# Tuning a nanobody against a BON domain

The target is a BON domain-containing protein from Planctomycetota, and the sequence may cover just one domain of it.

Target sequence: MQEESQSTDLCDRVQASLDRIVDISDFVCEQMSEGHVTISGRVASREESLMCGITARVIPGVSRVVNRIKARRQR

Starting nanobody: EVQLVESGGGVVQPGGSLRLSCAASGSSFSTNTMAWYRQAPGKQRELVALITPAGIPASADSVKGRFTISRVNAKDTVYLQMNSLRPEDTALYYCYMLRKVGGYELPYWGQGTLVTVSS

The two are predicted to dock like this:
Amino acid sequence: MQEESQSTDLCDRVQASLDRIVDISDFVCEQMSEGHVTISGRVASREESLMCGITARVIPGVSRVVNRIKARRQR
Amino acid sequence: EVQLVESGGGVVQPGGSLRLSCAASGSSFSTNTMAWYRQAPGKQRELVALITPAGIPASADSVKGRFTISRVNAKDTVYLQMNSLRPEDTALYYCYMLRKVGGYELPYWGQGTLVTVSS
């Protein structure tokens, strides 16, 4: 099955890499334009949210990240 | 021109240790995010660990607690210390640099160094 969106392959790679690095609830990745992704979801801490953005930036094909991952109330 | 040269791969028994090195040249190493990827035969290349210019590391769950990424900016070198190695860690390990060039970030890859974990 695929996804038929033009952004499916890039966001699939982003999700696969982030899932290996950080435990993320309700993860969504949208490709806004070539190389530009917006990521959202929930993580346990602010540090994990920041790491999600950094990790997305090192994924081949990603040139810009809008990071909307939210931290739960804990540190 | 950016060049990344990996070293330190080899054959090791399960439970053993190896330290991979990646020497970079041709860029301002200290401003770039560095990473290690690996690719096992028949599998897709996967991110193992990354380290920011500020030295903040992250690693995949499968290697967390066993692998440590570090960098020494004075040597233009990034390291991957691999402990408690398992057969499933067998792969070609690639150094990766996300190089800042003007307003862009461009990917660069090393040639890879082979790690084999077997009895």
């Amino acid at each position: 099955m695929q996804e038929e969106s033009q952004s499916t392959d890039l966001c699939d790679r982003v999700q696969a890499s982030l899932d290996r690095i950080v435990d993320i609830s309700d993860f969504v990745c949208e490709q806004m334009s070539e190389g530009h992704v917006t990521i959202s979801g929930r993580v346990a801490s602010r540090e994990e949210s920041l790491m999600c953005g950094i990790t997305a930036r090192v994924i081949p094909g990603v040139s810009r990240v809008v990071n909307r991952i939210k931290a739960r109330r804990q540190r | 021109e950016v060049q990344l040269v990996e070293s330190g791969g080899g054959v090791v028994q399960p439970g053993g240790s190896l330290r991979l090195s990646c020497a970079a040249s041709g860029s301002s190493f200290s401003t770039n995010t560095m990473a290690w990827y690996r690719q096992a035969p028949g599998k897709q290349r996967e991110l193992v660990a990354l380290i920011t210019p500020a030295g903040i590391p992250a690693s995949a769950d499968s290697v967390k607690g066993r692998f440590t990424i570090s960098r020494v900016n004075a040597k233009d070198t990034v390291y991957l210390q691999m402990n408690s190695l398992r057969p499933e860690d067998t792969a070609l390990y690639y150094c990766y640099m996300l190089r800042k060039v003007g307003g862009y970030e461009l990917p660069y890859w090393g040639q890879g160094t082979l790690v084999t974990v077997s009895s």

The site spans two stretches of the target, one around R20 and I21, the other running along a helix from E47 to V58 and into the loop at P60. Numbering is sequential along each chain, with no antibody scheme. The structures and effects described here are model predictions, and none has been tested in the lab.

Each step mutates the working design, the best nanobody so far, and is compared with it. Residues belong to the nanobody unless marked as the target's.

## Step 1: I56W

I56 in CDR2 only grazes target M51. What does a tryptophan do here?

Result: Predicted affinity is much higher, and W56 joins the working design. It lies against target E47, L50, M51 and I54, so the broad ring probably covers helix surface that isoleucine cannot reach.

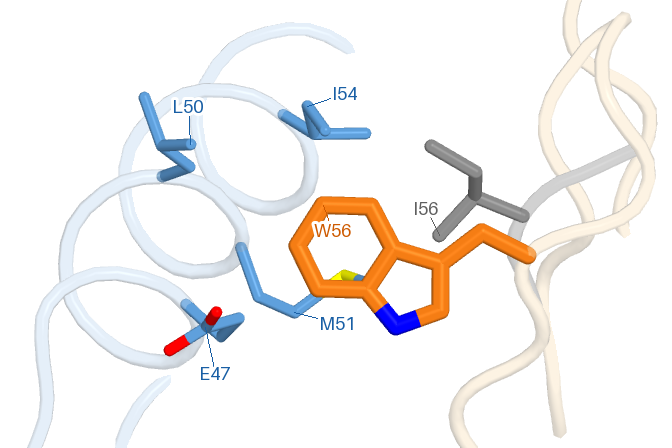
I56W beside target E47, L50, M51 and I54, with the old side chain gray, the new one orange and target residues blue. The close-ups each come from a single predicted structure, whose polar contacts are dashed; the text goes by what most predictions agree on, which may be fewer bonds.

## Step 2: W56Y and Y96R

W56 covers that helix patch, while Y96 in CDR3 touches target V58 and hydrogen-bonds to its backbone. What if they become tyrosine and arginine?

Result: The predicted effect is strongly negative, and no reliable binding pose emerges. A smaller ring or a charge beside nonpolar V58 could each be responsible.

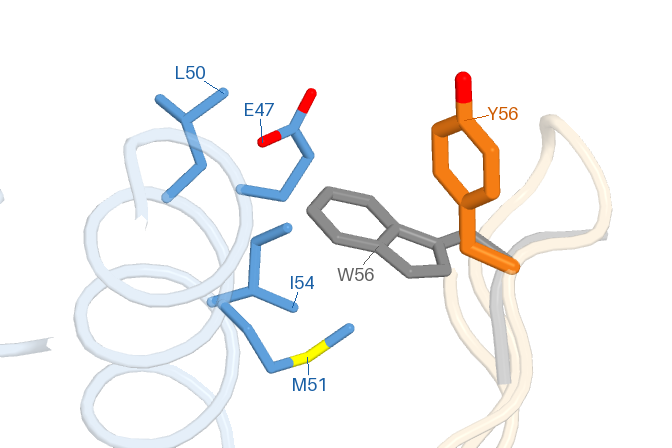
W56Y, overlaid on the earlier pose, with target E47, L50, M51 and I54.

## Step 3: A58M

A58 in CDR2 rests on target M51. How does a longer side chain fare?

Result: Computed binding falls steeply. The model cannot place the nanobody with confidence, perhaps because methionine needs more room than this spot offers.

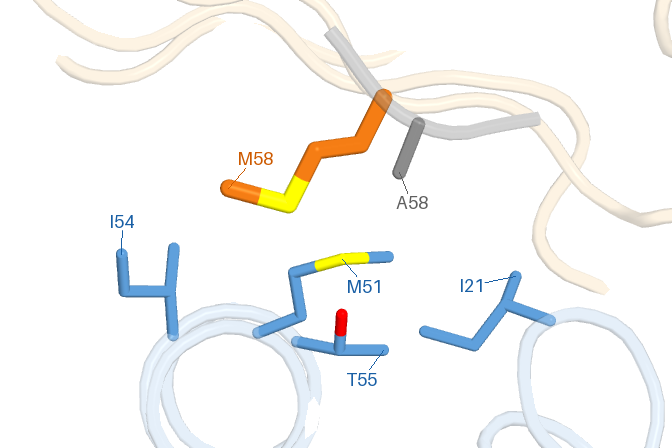
A58M with target I21, M51, I54 and T55.

## Step 4: L98Y

L98 in CDR3 lies against target R57 and V58. What happens with an aromatic ring instead?

Result: The mutation is predicted to be highly deleterious. With no dependable pose to inspect, crowding by the rigid ring is only a guess.

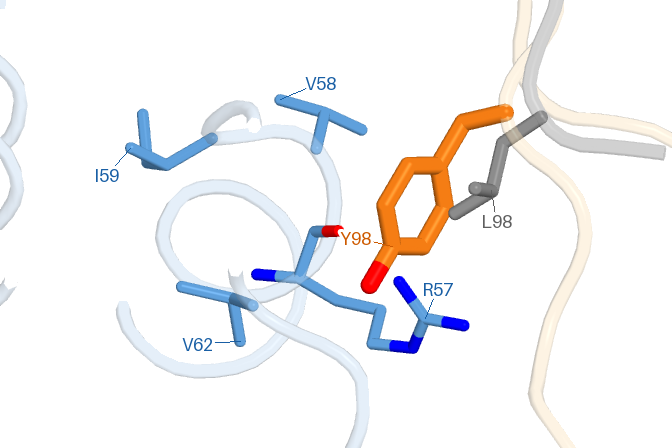
L98Y, overlaid on the earlier pose, with target R57, V58, I59 and V62.

## Step 5: T33I

In the working design, T33 in CDR1 just brushes target V58. How does isoleucine compare?

Result: Computed binding goes up sharply, and I33 is kept. It packs against V58, although E105 loses a backbone hydrogen bond to target R57. Trading a hydroxyl for more hydrocarbon likely suits this nonpolar neighbor.

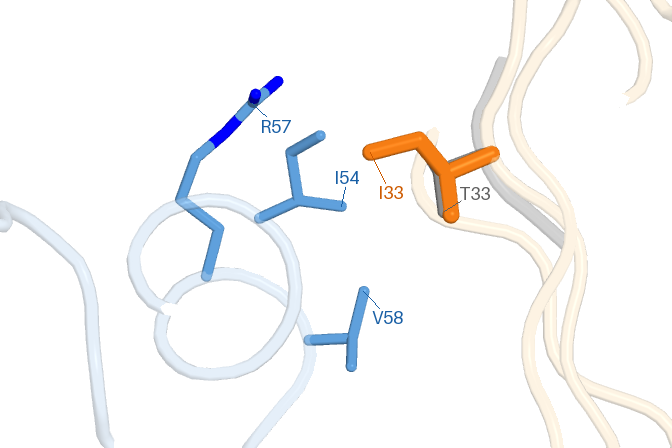
T33I with target I54, R57 and V58.

## Step 6: P57L

P57 in CDR2 makes only glancing contact with target M51. What does leucine change?

Result: Predicted affinity is far lower. L57 hardly reaches M51 either, and L98 gains contact with target V58. These contacts do not explain the drop, but proline's rigidity may help position neighboring W56.

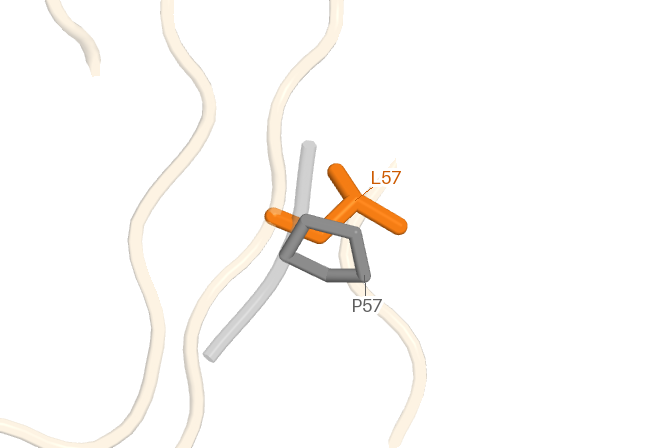
P57L, with no target residue close enough to draw.

## Step 7: T52L

T52 in CDR2 sits against target I54. What if it becomes leucine?

Result: The predicted effect is large and negative. L52 still touches I54, but the nanobody's L50 and W56 no longer do, and D61 stops packing against target R20. The bigger side chain seems to displace its neighbors.

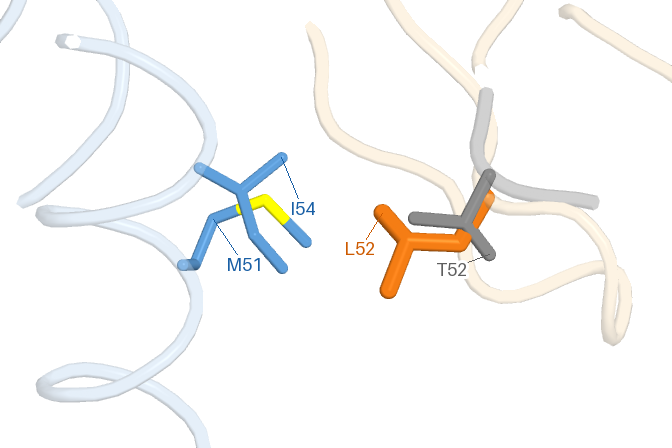
T52L with target M51 and I54.

## Step 8: N32S and L98P

N32 in CDR1 has no lasting target contact, and L98 leans on target R57. How do serine and proline perform?

Result: The pair is predicted to be beneficial, and both are carried forward. S32 stays off the target, while P98, A35 and the nanobody's L50 now pack against target V58, and Y96 against target P60.

In exchange, L50 leaves target I54, Y96 loses its hydrogen bond to V58, and E105 loses its salt bridge to R57. Closer packing around V58 may outweigh these losses, though neither mutation can be credited alone.

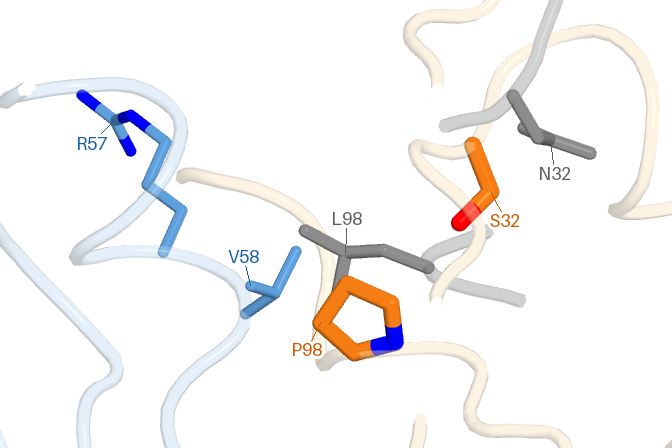
L98P and N32S with target R57 and V58.

## Step 9: L50P

The nanobody's L50, in CDR2, contacts target M51, T55 and V58. What is the effect of proline here?

Result: Computed binding goes down a long way. The pose shifts and P50 retains only V58. W56 slips off target L50, and L47 loses its backbone hydrogen bond to target R20. Proline probably fills the space poorly and may distort the backbone.

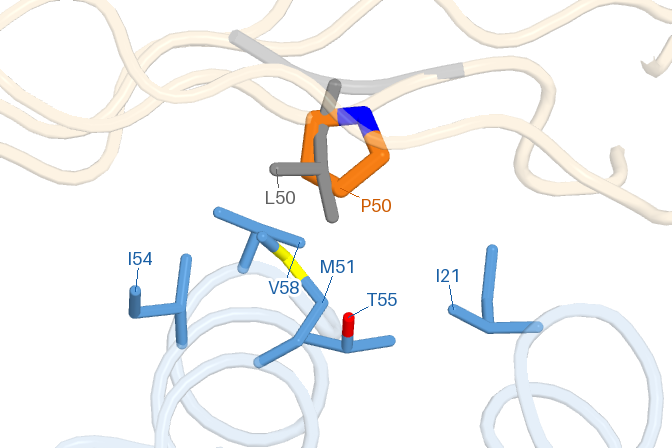
Nanobody L50P with target I21, M51, I54, T55 and V58.

## Step 10: S59A

S59 in CDR2 skims target R20 and I21. Does its hydroxyl matter?

Result: The mutation is predicted to be neutral, so S59 stays. Alanine makes the same faint contacts, suggesting that the hydroxyl adds little.

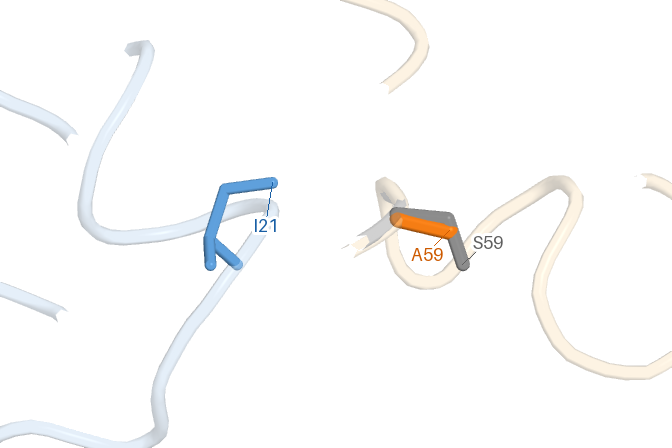
S59A with target I21.

## Step 11: L50Y and P98V

The nanobody's L50 spans target M51, T55 and V58, and P98 also meets V58. What do tyrosine and valine bring?

Result: Predicted affinity is much lower. Y50 hydrogen-bonds to target T55 and the M51 backbone and packs on I54, T55 and V58, while V98 keeps the V58 contact. But the pose moves, pulling A35 off V58 and E46 out of its packing with target R20. The new bonds may come at the cost of overall fit, though either mutation could be the cause.

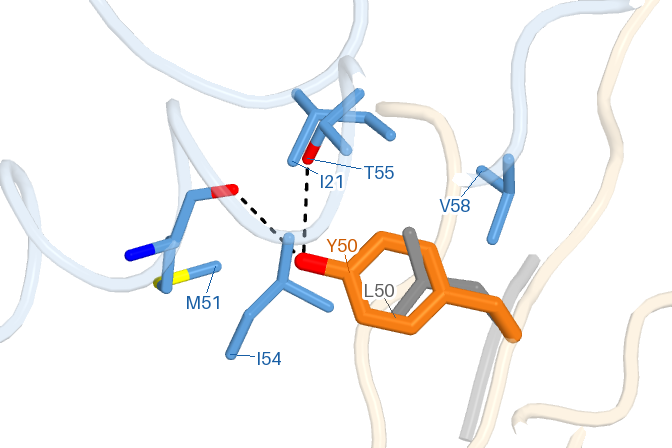
Nanobody L50Y with target I21, M51, I54, T55 and V58.

## Step 12: P57L

P57 still only grazes target M51. How does leucine fare now that I33 is joined by S32 and P98?

Result: The predicted effect is again strongly negative. L57 remains marginal, the nanobody's L50 trades target M51 for I54, and W56 loses target E47. This fits the idea that proline holds CDR2 in shape.

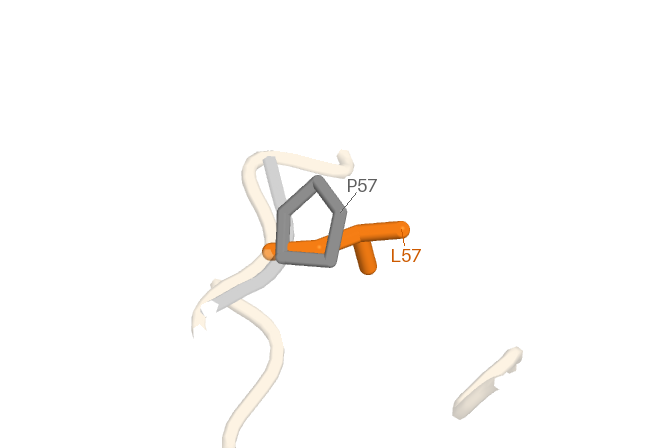
P57L, with no target residue near enough to show.

## Step 13: W56I

W56 lies across target E47, L50, M51 and I54. What happens when the original isoleucine returns?

Result: Computed binding goes down. I56 manages only a light touch on M51, supporting the view that the ring's breadth matters.

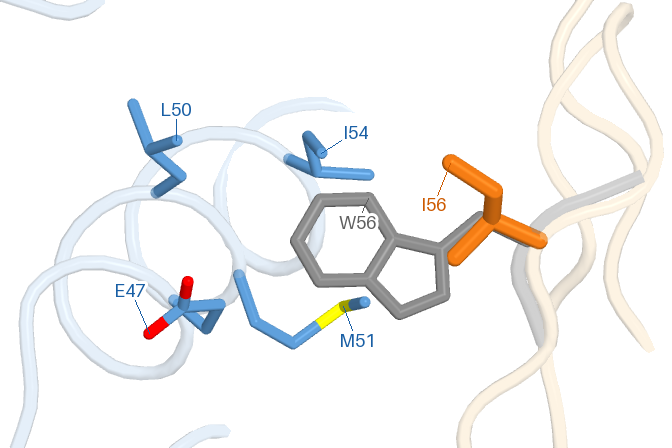
W56I with target E47, L50, M51 and I54.

## Step 14: T52I and V101D

T52 contacts target I54, and V101 in CDR3 contacts target R57. What do isoleucine and aspartate do?

Result: The pair is predicted to be deleterious. Both contacts persist, D101 adds a salt bridge to R57, and R38 moves away from the like-charged target R20. That does not explain the decline, though extra bulk at 52 or the cost of stripping water from aspartate might.

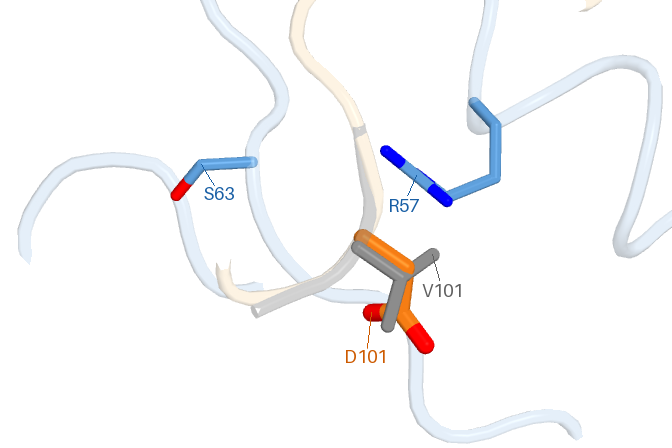
V101D with target R57 and S63.

## Step 15: P98E and V101D

P98 rests on target V58, and V101 on target R57. What if both turn acidic?

Result: Predicted affinity drops sharply. E98 forms a salt bridge with R57, but D101 has no stable contact and the pose shifts. I33 and A35 leave V58, and Y37 loses its hydrogen bond to that residue's backbone. The charge pair seems a poor trade for this packing.

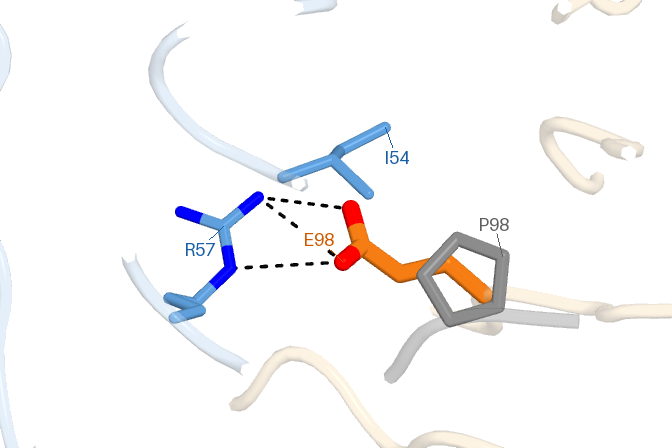
P98E with target I54 and R57, the previous nanobody overlaid on the new pose.

## Step 16: W56Y and P107Y

W56 covers the target helix from E47 to I54, while P107 in CDR3 has no consistent contact. How does tyrosine do at both?

Result: Computed binding goes down markedly. Y107 reaches target M1, but Y56 makes no lasting contact and the nanobody's L50 loses target M51. The vacated helix patch is a plausible cause, although Y107 may contribute.

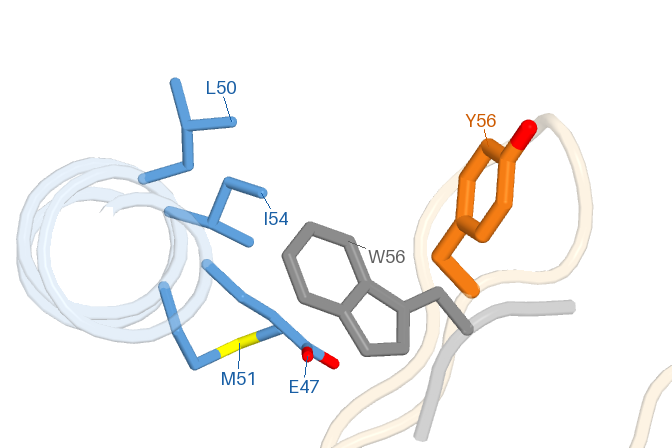
W56Y with target E47, L50, M51 and I54.

## Step 17: W56I and A58V

W56 and A58 both touch target M51, with W56 also reaching target E47, L50 and I54. What do isoleucine and valine make of this region?

Result: The predicted effect is strongly negative. I56 has no stable contact, and the nanobody's V58 packs against target I21 and M51. E46 loses its packing with target R20, and L47 its backbone hydrogen bond there. The drop exceeds that of W56I alone, suggesting that valine, like methionine, is too large here.

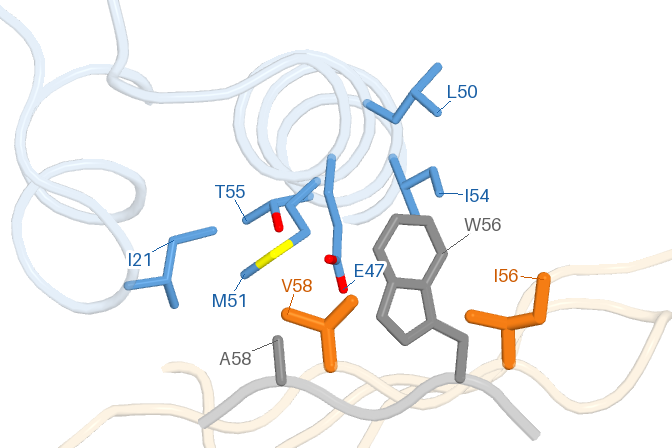
W56I and A58V with target I21, E47, L50, M51, I54 and T55.

## The final design

The best design comes from step 8 and carries N32S, T33I, I56W and L98P. Its predicted affinity is much higher than the starting nanobody's, and its interface is modelled with confidence.

Final nanobody: EVQLVESGGGVVQPGGSLRLSCAASGSSFSTSIMAWYRQAPGKQRELVALITPAGWPASADSVKGRFTISRVNAKDTVYLQMNSLRPEDTALYYCYMPRKVGGYELPYWGQGTLVTVSS

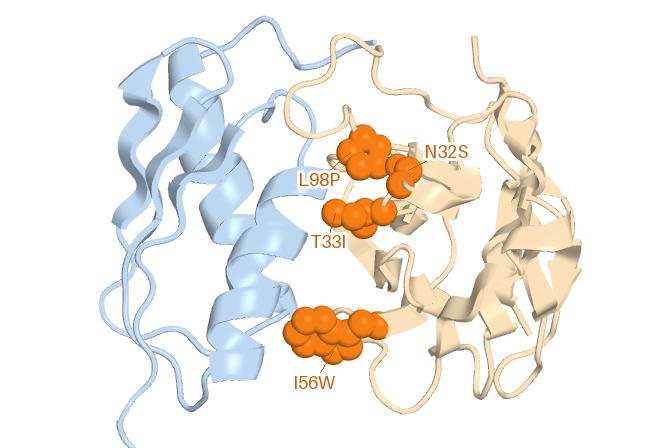
The final complex, with the target pale blue, the nanobody pale orange and the mutated side chains as orange spheres.

## What this target wants

The predictions favor nonpolar packing along the target helix. Target V58 is the hub, surrounded by I33, A35, L47, L50, Y96 and P98, with Y37 hydrogen-bonding to its backbone. The patch formed by target E47, L50, M51 and I54 favors a broad ring at position 56, where tryptophan is the best residue tried.

Framework residues hold the edges in the model. E46 forms a salt bridge with target R20, while L47, D61 and S62 hydrogen-bond to it. K64 bonds to the backbone of target I21, and Y37 and W109 rest on target P60.

Elsewhere, the predictions favor keeping leucine at 50, proline at 57 and the small side chains T52 and A58. They argue against extra bulk at 52 and 58, tyrosine at 98, and giving up packing for charge: neither variant that adds a salt bridge to target R57 improves computed binding.